# Shaping a minibinder for a Chloroflexota amidophosphoribosyltransferase

A tryptophan sits in a loop between two helices of amidophosphoribosyltransferase from Chloroflexota, an enzyme of purine synthesis. Beside it runs a strip of mostly nonpolar side chains that ends in an acidic cluster. This surface is the target of a 66-residue minibinder.

Target sequence: MERPYCDICAQPGIDGQCEPCLEHPNEIDGIRAPYLFDGPLREAVHRLKYRGWKAAAPVLGGLMADYLEDRKIPGQALVPVPLHPRRLRGRGYNQSHLLAKETGKMLDIPVRQDLLVRTKDSPPQVESTSSEERRANVAGIFQASPEARGTSVILVDDVTTTGSTLFACAETLKDAGAESVWGLVLAMDS

Starting binder: RKARRARRYRLKFLELLLQASPEEYDAVAEDFKRFMAAFNAGRVDRYSFSFKDEAGRTVTVHIVVD

Predicted complex (target, then binder):
């Protein structure tokens, strides 16, 4: 994704920070979404999420690794966004963990799945009519390890719509003392 | 730049994987791995392989590196 885009949430067409990020400051240092969510990428992500197509993970993780090598964002560890326990049970894997593993292998960056967990028995994310309501619904469902203190973390997810899950993850890691938290996704799913 | 060209090839191979029948996925992925290794080493100017698509038709791929 070429500039301009929001410095925080990567919304395209914004020079500086978008109005939502200014009105509701987040603890995340930034989100980057280097690819368009269309065509082959959209289909591959769909098959990875819903049809067990793990063969896509090396290619998709390579796209993330290519971006990190070409664009410098700080990070000592890749932390996959935790999947809801019900989805993990049904799907059998966390696609963000698969992507982080492939990306980390290519760049020799450790994957620290232990730094951030999702609380069990949390209600599923409810559908909402606004990004603000969706953001509020994910608040407080993550727990960070004390070992996050002083770390520079890159959160990894496949796609994001509003960044609300990434914001909640970053808030949790920052509350535990993380030094910096960036989000890396393949694309914005608008 | 080499990273930008690598991205273009990865996106192209993703398109090819989507066309392939499921039993061909490992073979197409292996061809992609071999091509990328040769490309990164500067040792390839063309590369070819074939696979069966979802309709059972043979697709032949020719890559010319310029």
């Amino acid at each position: 994704m070429e500039r301009p885009y929001c410095d925080i949430c990567a919304q395209p067409g914004i020079d500086g920070q978008c109005e939502p990020c200014l009105e509701h400051p987040n603890e995340i240092d930034g989100i980057r979404a280097p690819y368009l969510f269309d065509g082959p990428l959209r289909e591959a992500v769909h098959r990875l999420k819903y049809r067990g197509w793990k063969a896509a993970a090396p290619v998709l993780g390579g796209l993330m690794a290519d971006y990190l090598e070409d664009r410098k964002i700080p990070g000592q560890a890749l932390v996959p966004v935790p999947l809801h326990p019900r989805r993990l049970r049904g799907r059998g894997y966390n696609q963000s963990h698969l992507l982080a593993k492939e990306t980390g292998k290519m760049l020799d960056i450790p994957v620290r799945q232990d730094l951030l967990v999702r609380t069990k028995d949390s209600p599923p994310q409810v559908e909402s009519t606004s990004s603000e309501e969706r953001r509020a619904n994910v608040a407080g469902i993550f727990q960070a390890s004390p070992e996050a203190r002083g770390t520079s973390v890159i959160l990894v997810d496949d796609v994001t719509t509003t960044g609300s899950t990434l914001f909640a993850c970053a808030e949790t890691l920052k509350d535990a003392g993380a030094e910096s938290v960036w989000g890396l996704v393949l694309a914005m799913d608008s | 730049r080499k990273a930008r060209r690598a991205r273009r090839y990865r996106l192209k191979f993703l398109e090819l994987l989507l066309q392939a029948s499921p039993e061909e996925y490992d073979a197409v992925a292996e061809d992609f791995k071999r091509f990328m290794a040769a490309f990164n080493a500067g040792r390839v100017d063309r590369y070819s392989f074939s696979f069966k698509d979802e309709a059972g038709r043979t697709v032949t791929v020719h890559i010319v590196v310029d």

Every interface here is generated by a model, and every effect on binding is predicted from those structures rather than measured. Each variant makes one change to the best design so far, the incumbent, and is compared with it.

1. What does F32H do in the binder's second helix, where phenylalanine rests against the target's V59? The variant outperforms the starting design in silico by a wide margin and becomes the incumbent. Histidine touches the same valine, so the contacts alone don't explain the gain. The position may prefer a ring with some polar character.

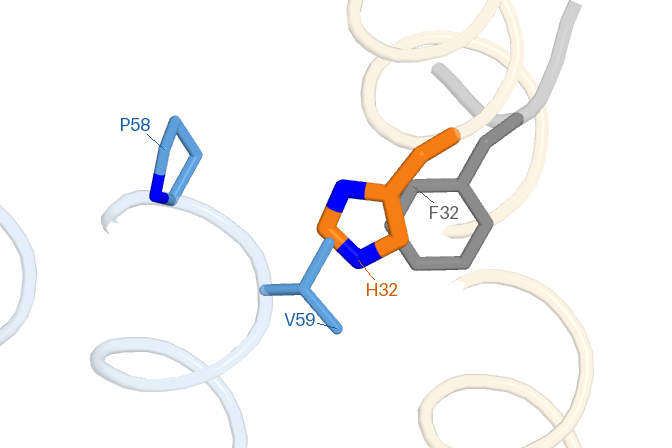
F32H beside the target's P58 and V59, with the old side chain gray, the new one orange and target residues blue. Dashes in these pictures mark polar contacts in a single prediction; the text follows the consensus of the predictions, so the two can differ.

2. Does R1S matter, given that the binder's first residue has no lasting contact with the target? This variant is expected to be a stronger binder, and the change is kept. Serine finds no steady partner either. Trimming positive charge at this end might help, though no direct contact accounts for it.

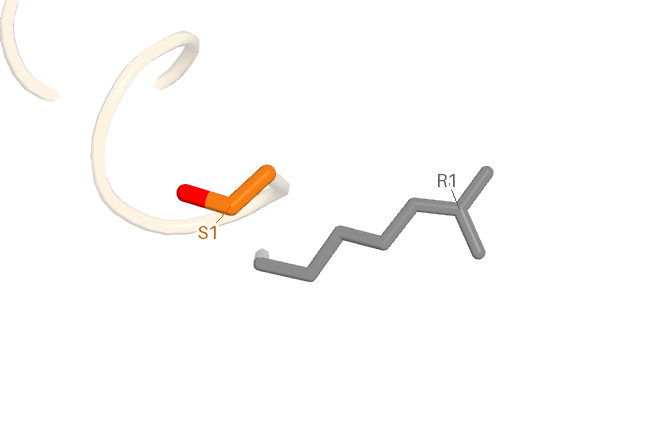
R1S, with no target residue close enough to draw.

3. How does L17F fare in the first helix, where leucine lies against the target's tryptophan, W53? It underperforms in silico, so leucine stays. Phenylalanine reaches the target's A55 and V59 as well as W53, but the binder's Y25 loses its hydrogen bond to W53 and its contact with A55, bonding to the target's R47 instead. The larger ring probably crowds its neighbor.

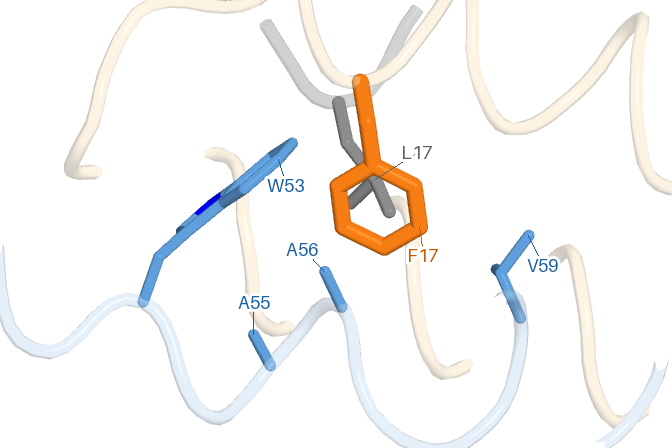
L17F among the target's W53, A55, A56 and V59.

4. What about H32Y, which replaces the histidine lying on the target's V59? The prediction hardly moves, and the incumbent keeps histidine. Tyrosine touches both V59 and P58 and forms a hydrogen bond to the P58 backbone. Those additions bring no clear advantage, suggesting that either polar ring suits the spot.

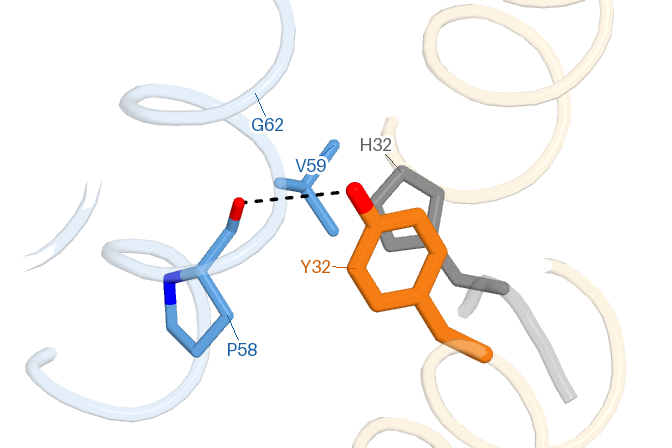
H32Y near the target's P58, V59 and G62.

5. What happens when Y25F removes a hydroxyl from the second helix? The incumbent's tyrosine sits against the target's W53 and A55 and makes a hydrogen bond to W53. A weaker binder is expected, and the change is dropped. Phenylalanine preserves both packing contacts but cannot form the bond, which points to a useful role for the hydroxyl.

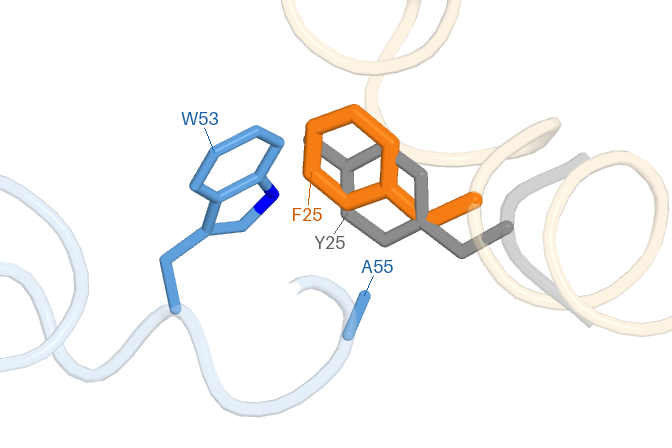
Y25F next to the target's W53 and A55.

6. How does the first helix respond to L11Q, at a leucine that only grazes the target's P40 and L63? The variant underperforms in silico and is set aside. Glutamine settles against the target's Y35, the binder's R7 shifts from Y35 toward D66 and D70, and its Y25 loses the bond to W53. A polar amide may fit poorly at this largely nonpolar edge.

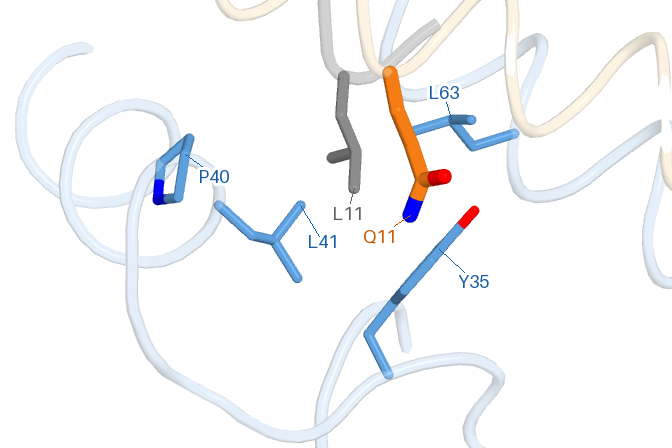
L11Q with the target's Y35, P40, L41 and L63.

7. What comes of R7S, which shortens a first-helix arginine leaning on the target's Y35? It outperforms the incumbent in silico and takes its place. Serine makes hydrogen bonds to the target's D66, one through its backbone. Nearby, the binder's A3 meets D66, its S1 bonds to D70 and its R4 forms a salt bridge with D70, although Y25 loses its bond to W53. Removing arginine seems to let this end of the helix settle onto the acidic cluster.

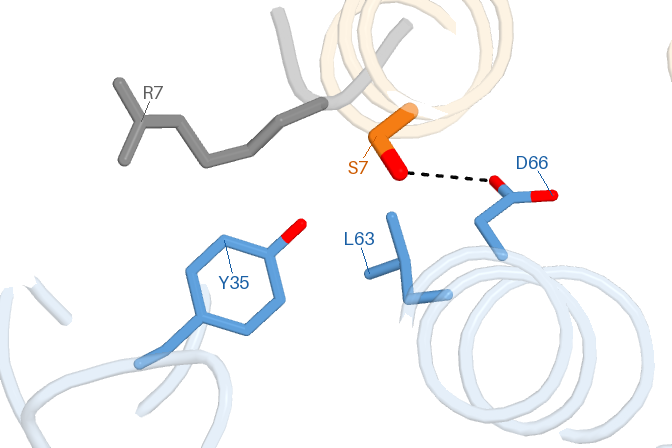
R7S alongside the target's Y35, L63 and D66.

8. Does added bulk count in A29I, where a second-helix alanine just brushes the target's A55? The two designs come out about level in silico, so alanine remains. Isoleucine reaches the target's P58 while the binder's H32 loses touch with it, so one contact may simply replace another.

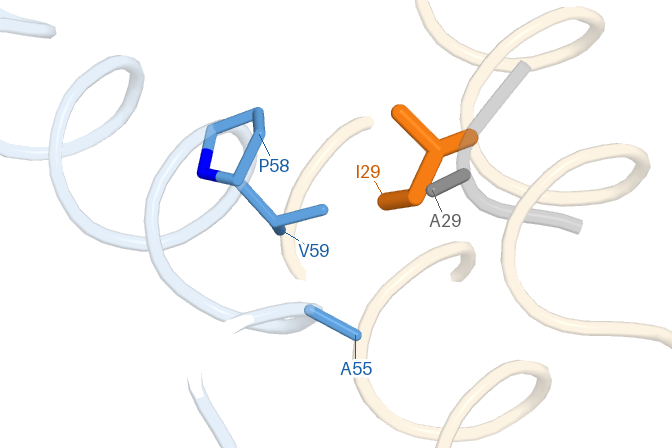
A29I by the target's A55, P58 and V59.

9. What is the effect of E30A, at a second-helix glutamate with no regular partner on the target? Predicted binding is essentially unchanged, and the incumbent stands. Alanine also stays clear of the target, as would fit a position outside the interface.

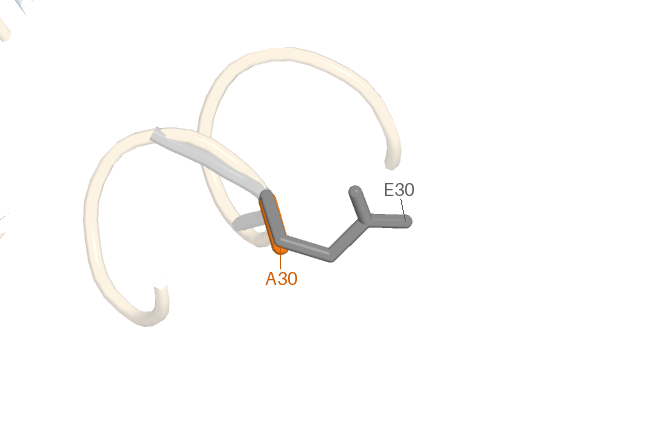
E30A, with no target residue near enough to show.

10. How does H32Y compare now that the binder carries S7 and its histidine touches both P58 and V59 of the target? It is expected to bind about as well, and histidine is retained. Tyrosine again adds a hydrogen bond to the P58 backbone. Such a bond can do little more than repay the cost of displacing water, which may be the case here.

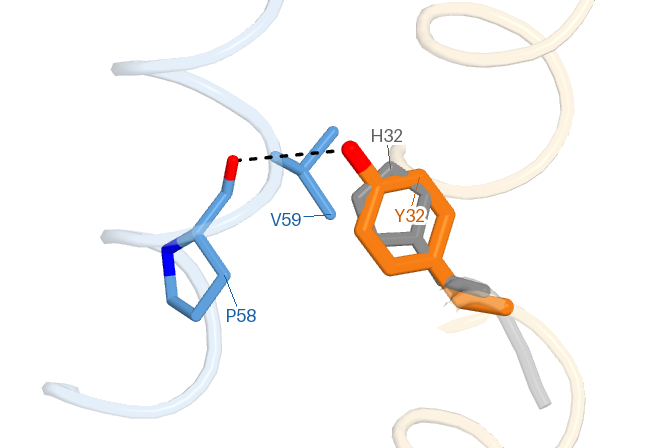
H32Y against the target's P58 and V59.

11. What does reversing a charge with E54R do? In the incumbent, this loop glutamate makes only glancing contact with the target's R47. The variant performs much the same in silico and is not adopted. Arginine puts a positive charge near R47, but flexible side chains at the rim can probably soften the repulsion.

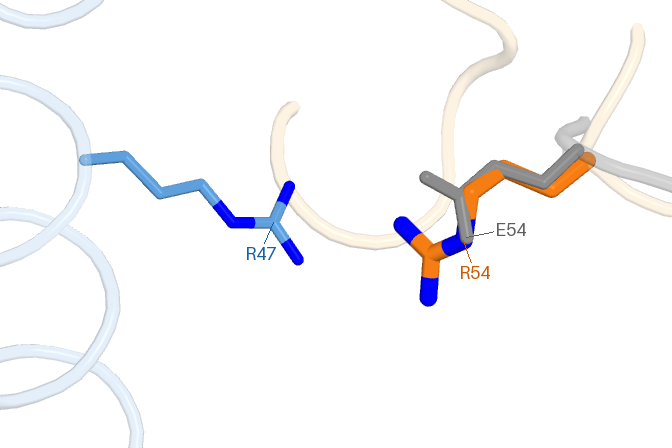
E54R and the target's R47.

12. How does R4S play out in the first helix, where arginine forms a salt bridge with the target's D70 while lying near its positive R71? No real difference in binding is expected, so arginine stays. Serine scarcely reaches D70, and the binder's A3 loses contact with it too. Giving up an attraction and a repulsion together may roughly cancel.

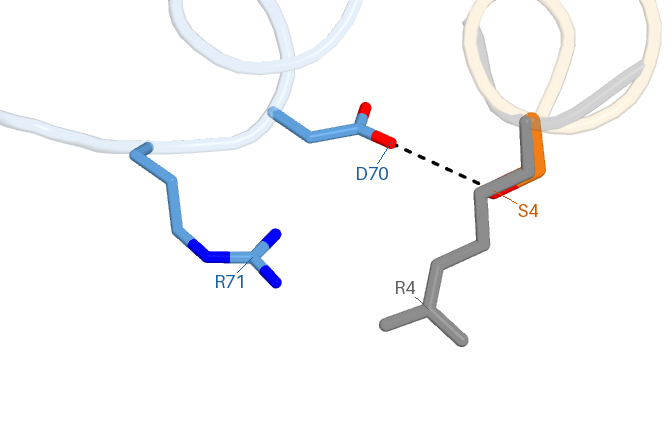
R4S near the target's D70 and R71.

13. What follows when S7Y puts a large ring in place of the serine bonded to the target's D66? The result is a near tie in silico, and serine is kept. Tyrosine lies against the target's Y35 and L63, and the binder's Y25 regains its bond to W53, while several contacts with D66 and D70 disappear. Since such different residues do equally well, the earlier gain may owe more to losing arginine than to serine itself.

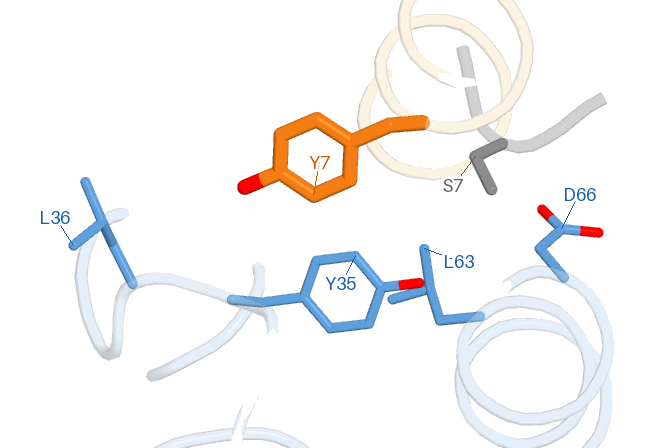
S7Y with the target's Y35, L36, L63 and D66.

14. What does L14D do midway along the first helix, where leucine nestles among the target's L41, A44, V59 and L60? This variant is expected to be a far weaker binder and is discarded. It cannot be placed reliably on the target, so its contacts are unknown. The likely cause is the cost of burying a charge in a nonpolar pocket while losing leucine's packing.

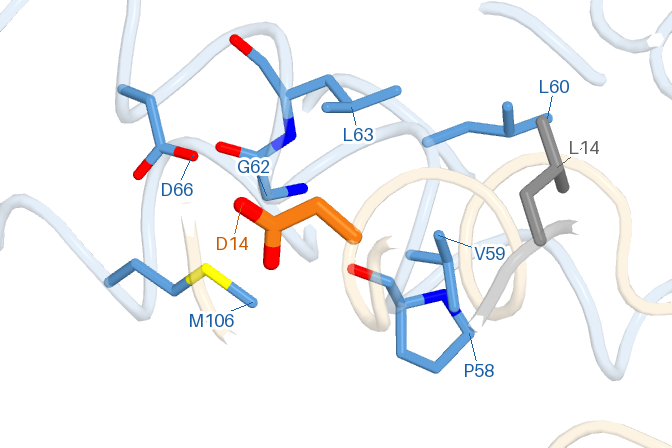
L14D laid onto the incumbent's pose, with target residues including V59, L60 and L63.

15. How does Y25L fare, exchanging the ring that rests on the target's W53 and A55 for a branched side chain? It underperforms in silico, and tyrosine remains. Leucine still touches W53 but no longer A55. This incumbent already lacks the hydrogen bond to W53, so tyrosine's reach and flat shape probably matter too.

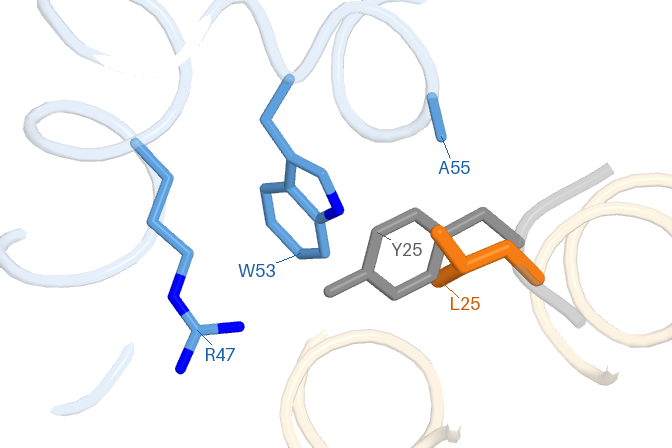
Y25L beside the target's R47, W53 and A55.

16. What about R4N, a neutral amide for the arginine that pairs with the target's D70 near R71? Expected binding stays about the same, and the incumbent holds. Asparagine makes only faint contact with D70. As with serine, the salt bridge appears to be worth little overall.

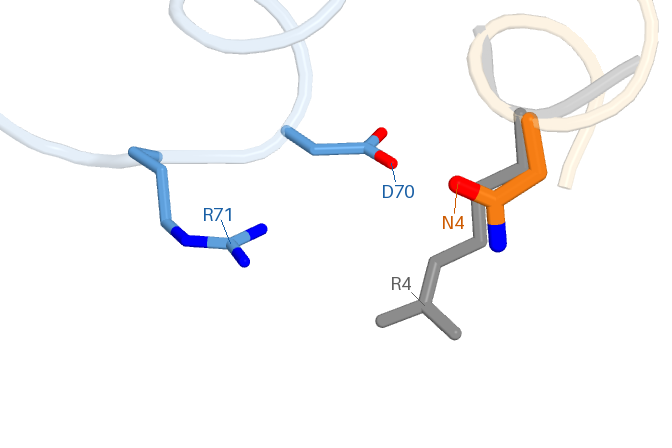
R4N by the target's D70 and R71.

The best design overall carries R1S/R7S/F32H. It is expected to be a far stronger binder than the start, and its interface is modelled with confidence.

Final binder: SKARRASRYRLKFLELLLQASPEEYDAVAEDHKRFMAAFNAGRVDRYSFSFKDEAGRTVTVHIVVD

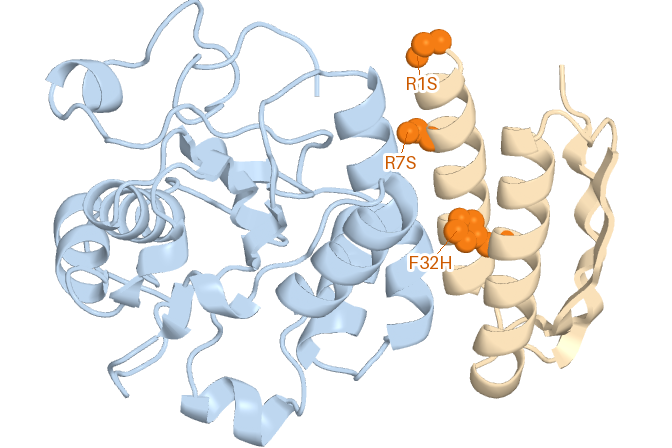
The final complex, with the target pale blue, the binder pale orange and the side chains of R1S/R7S/F32H as orange spheres.

For this target, the predictions favor a nonpolar helix face centered on the binder's L14, which fills the pocket formed by the target's L41, A44, V59 and L60. Leucine is also preferred at binder positions 11 and 17, while L18 and the salt bridge from R10 to the target's D66 are part of the modelled interface but untested. On the second helix, the preference is for tyrosine at 25, against the target's W53 and A55, and a polar ring, histidine or tyrosine, at 32 over P58 and V59.

Toward the acidic cluster, serine is favored over arginine at binder positions 1 and 7, despite arginine's complementary charge, and tyrosine serves equally at 7. Positions 4, 29, 30 and 54 tolerate the changes tried. The predictions argue against glutamine at 11, a bulky ring at 17, phenylalanine at 25 or 32, leucine at 25 and, above all, an acidic side chain at 14.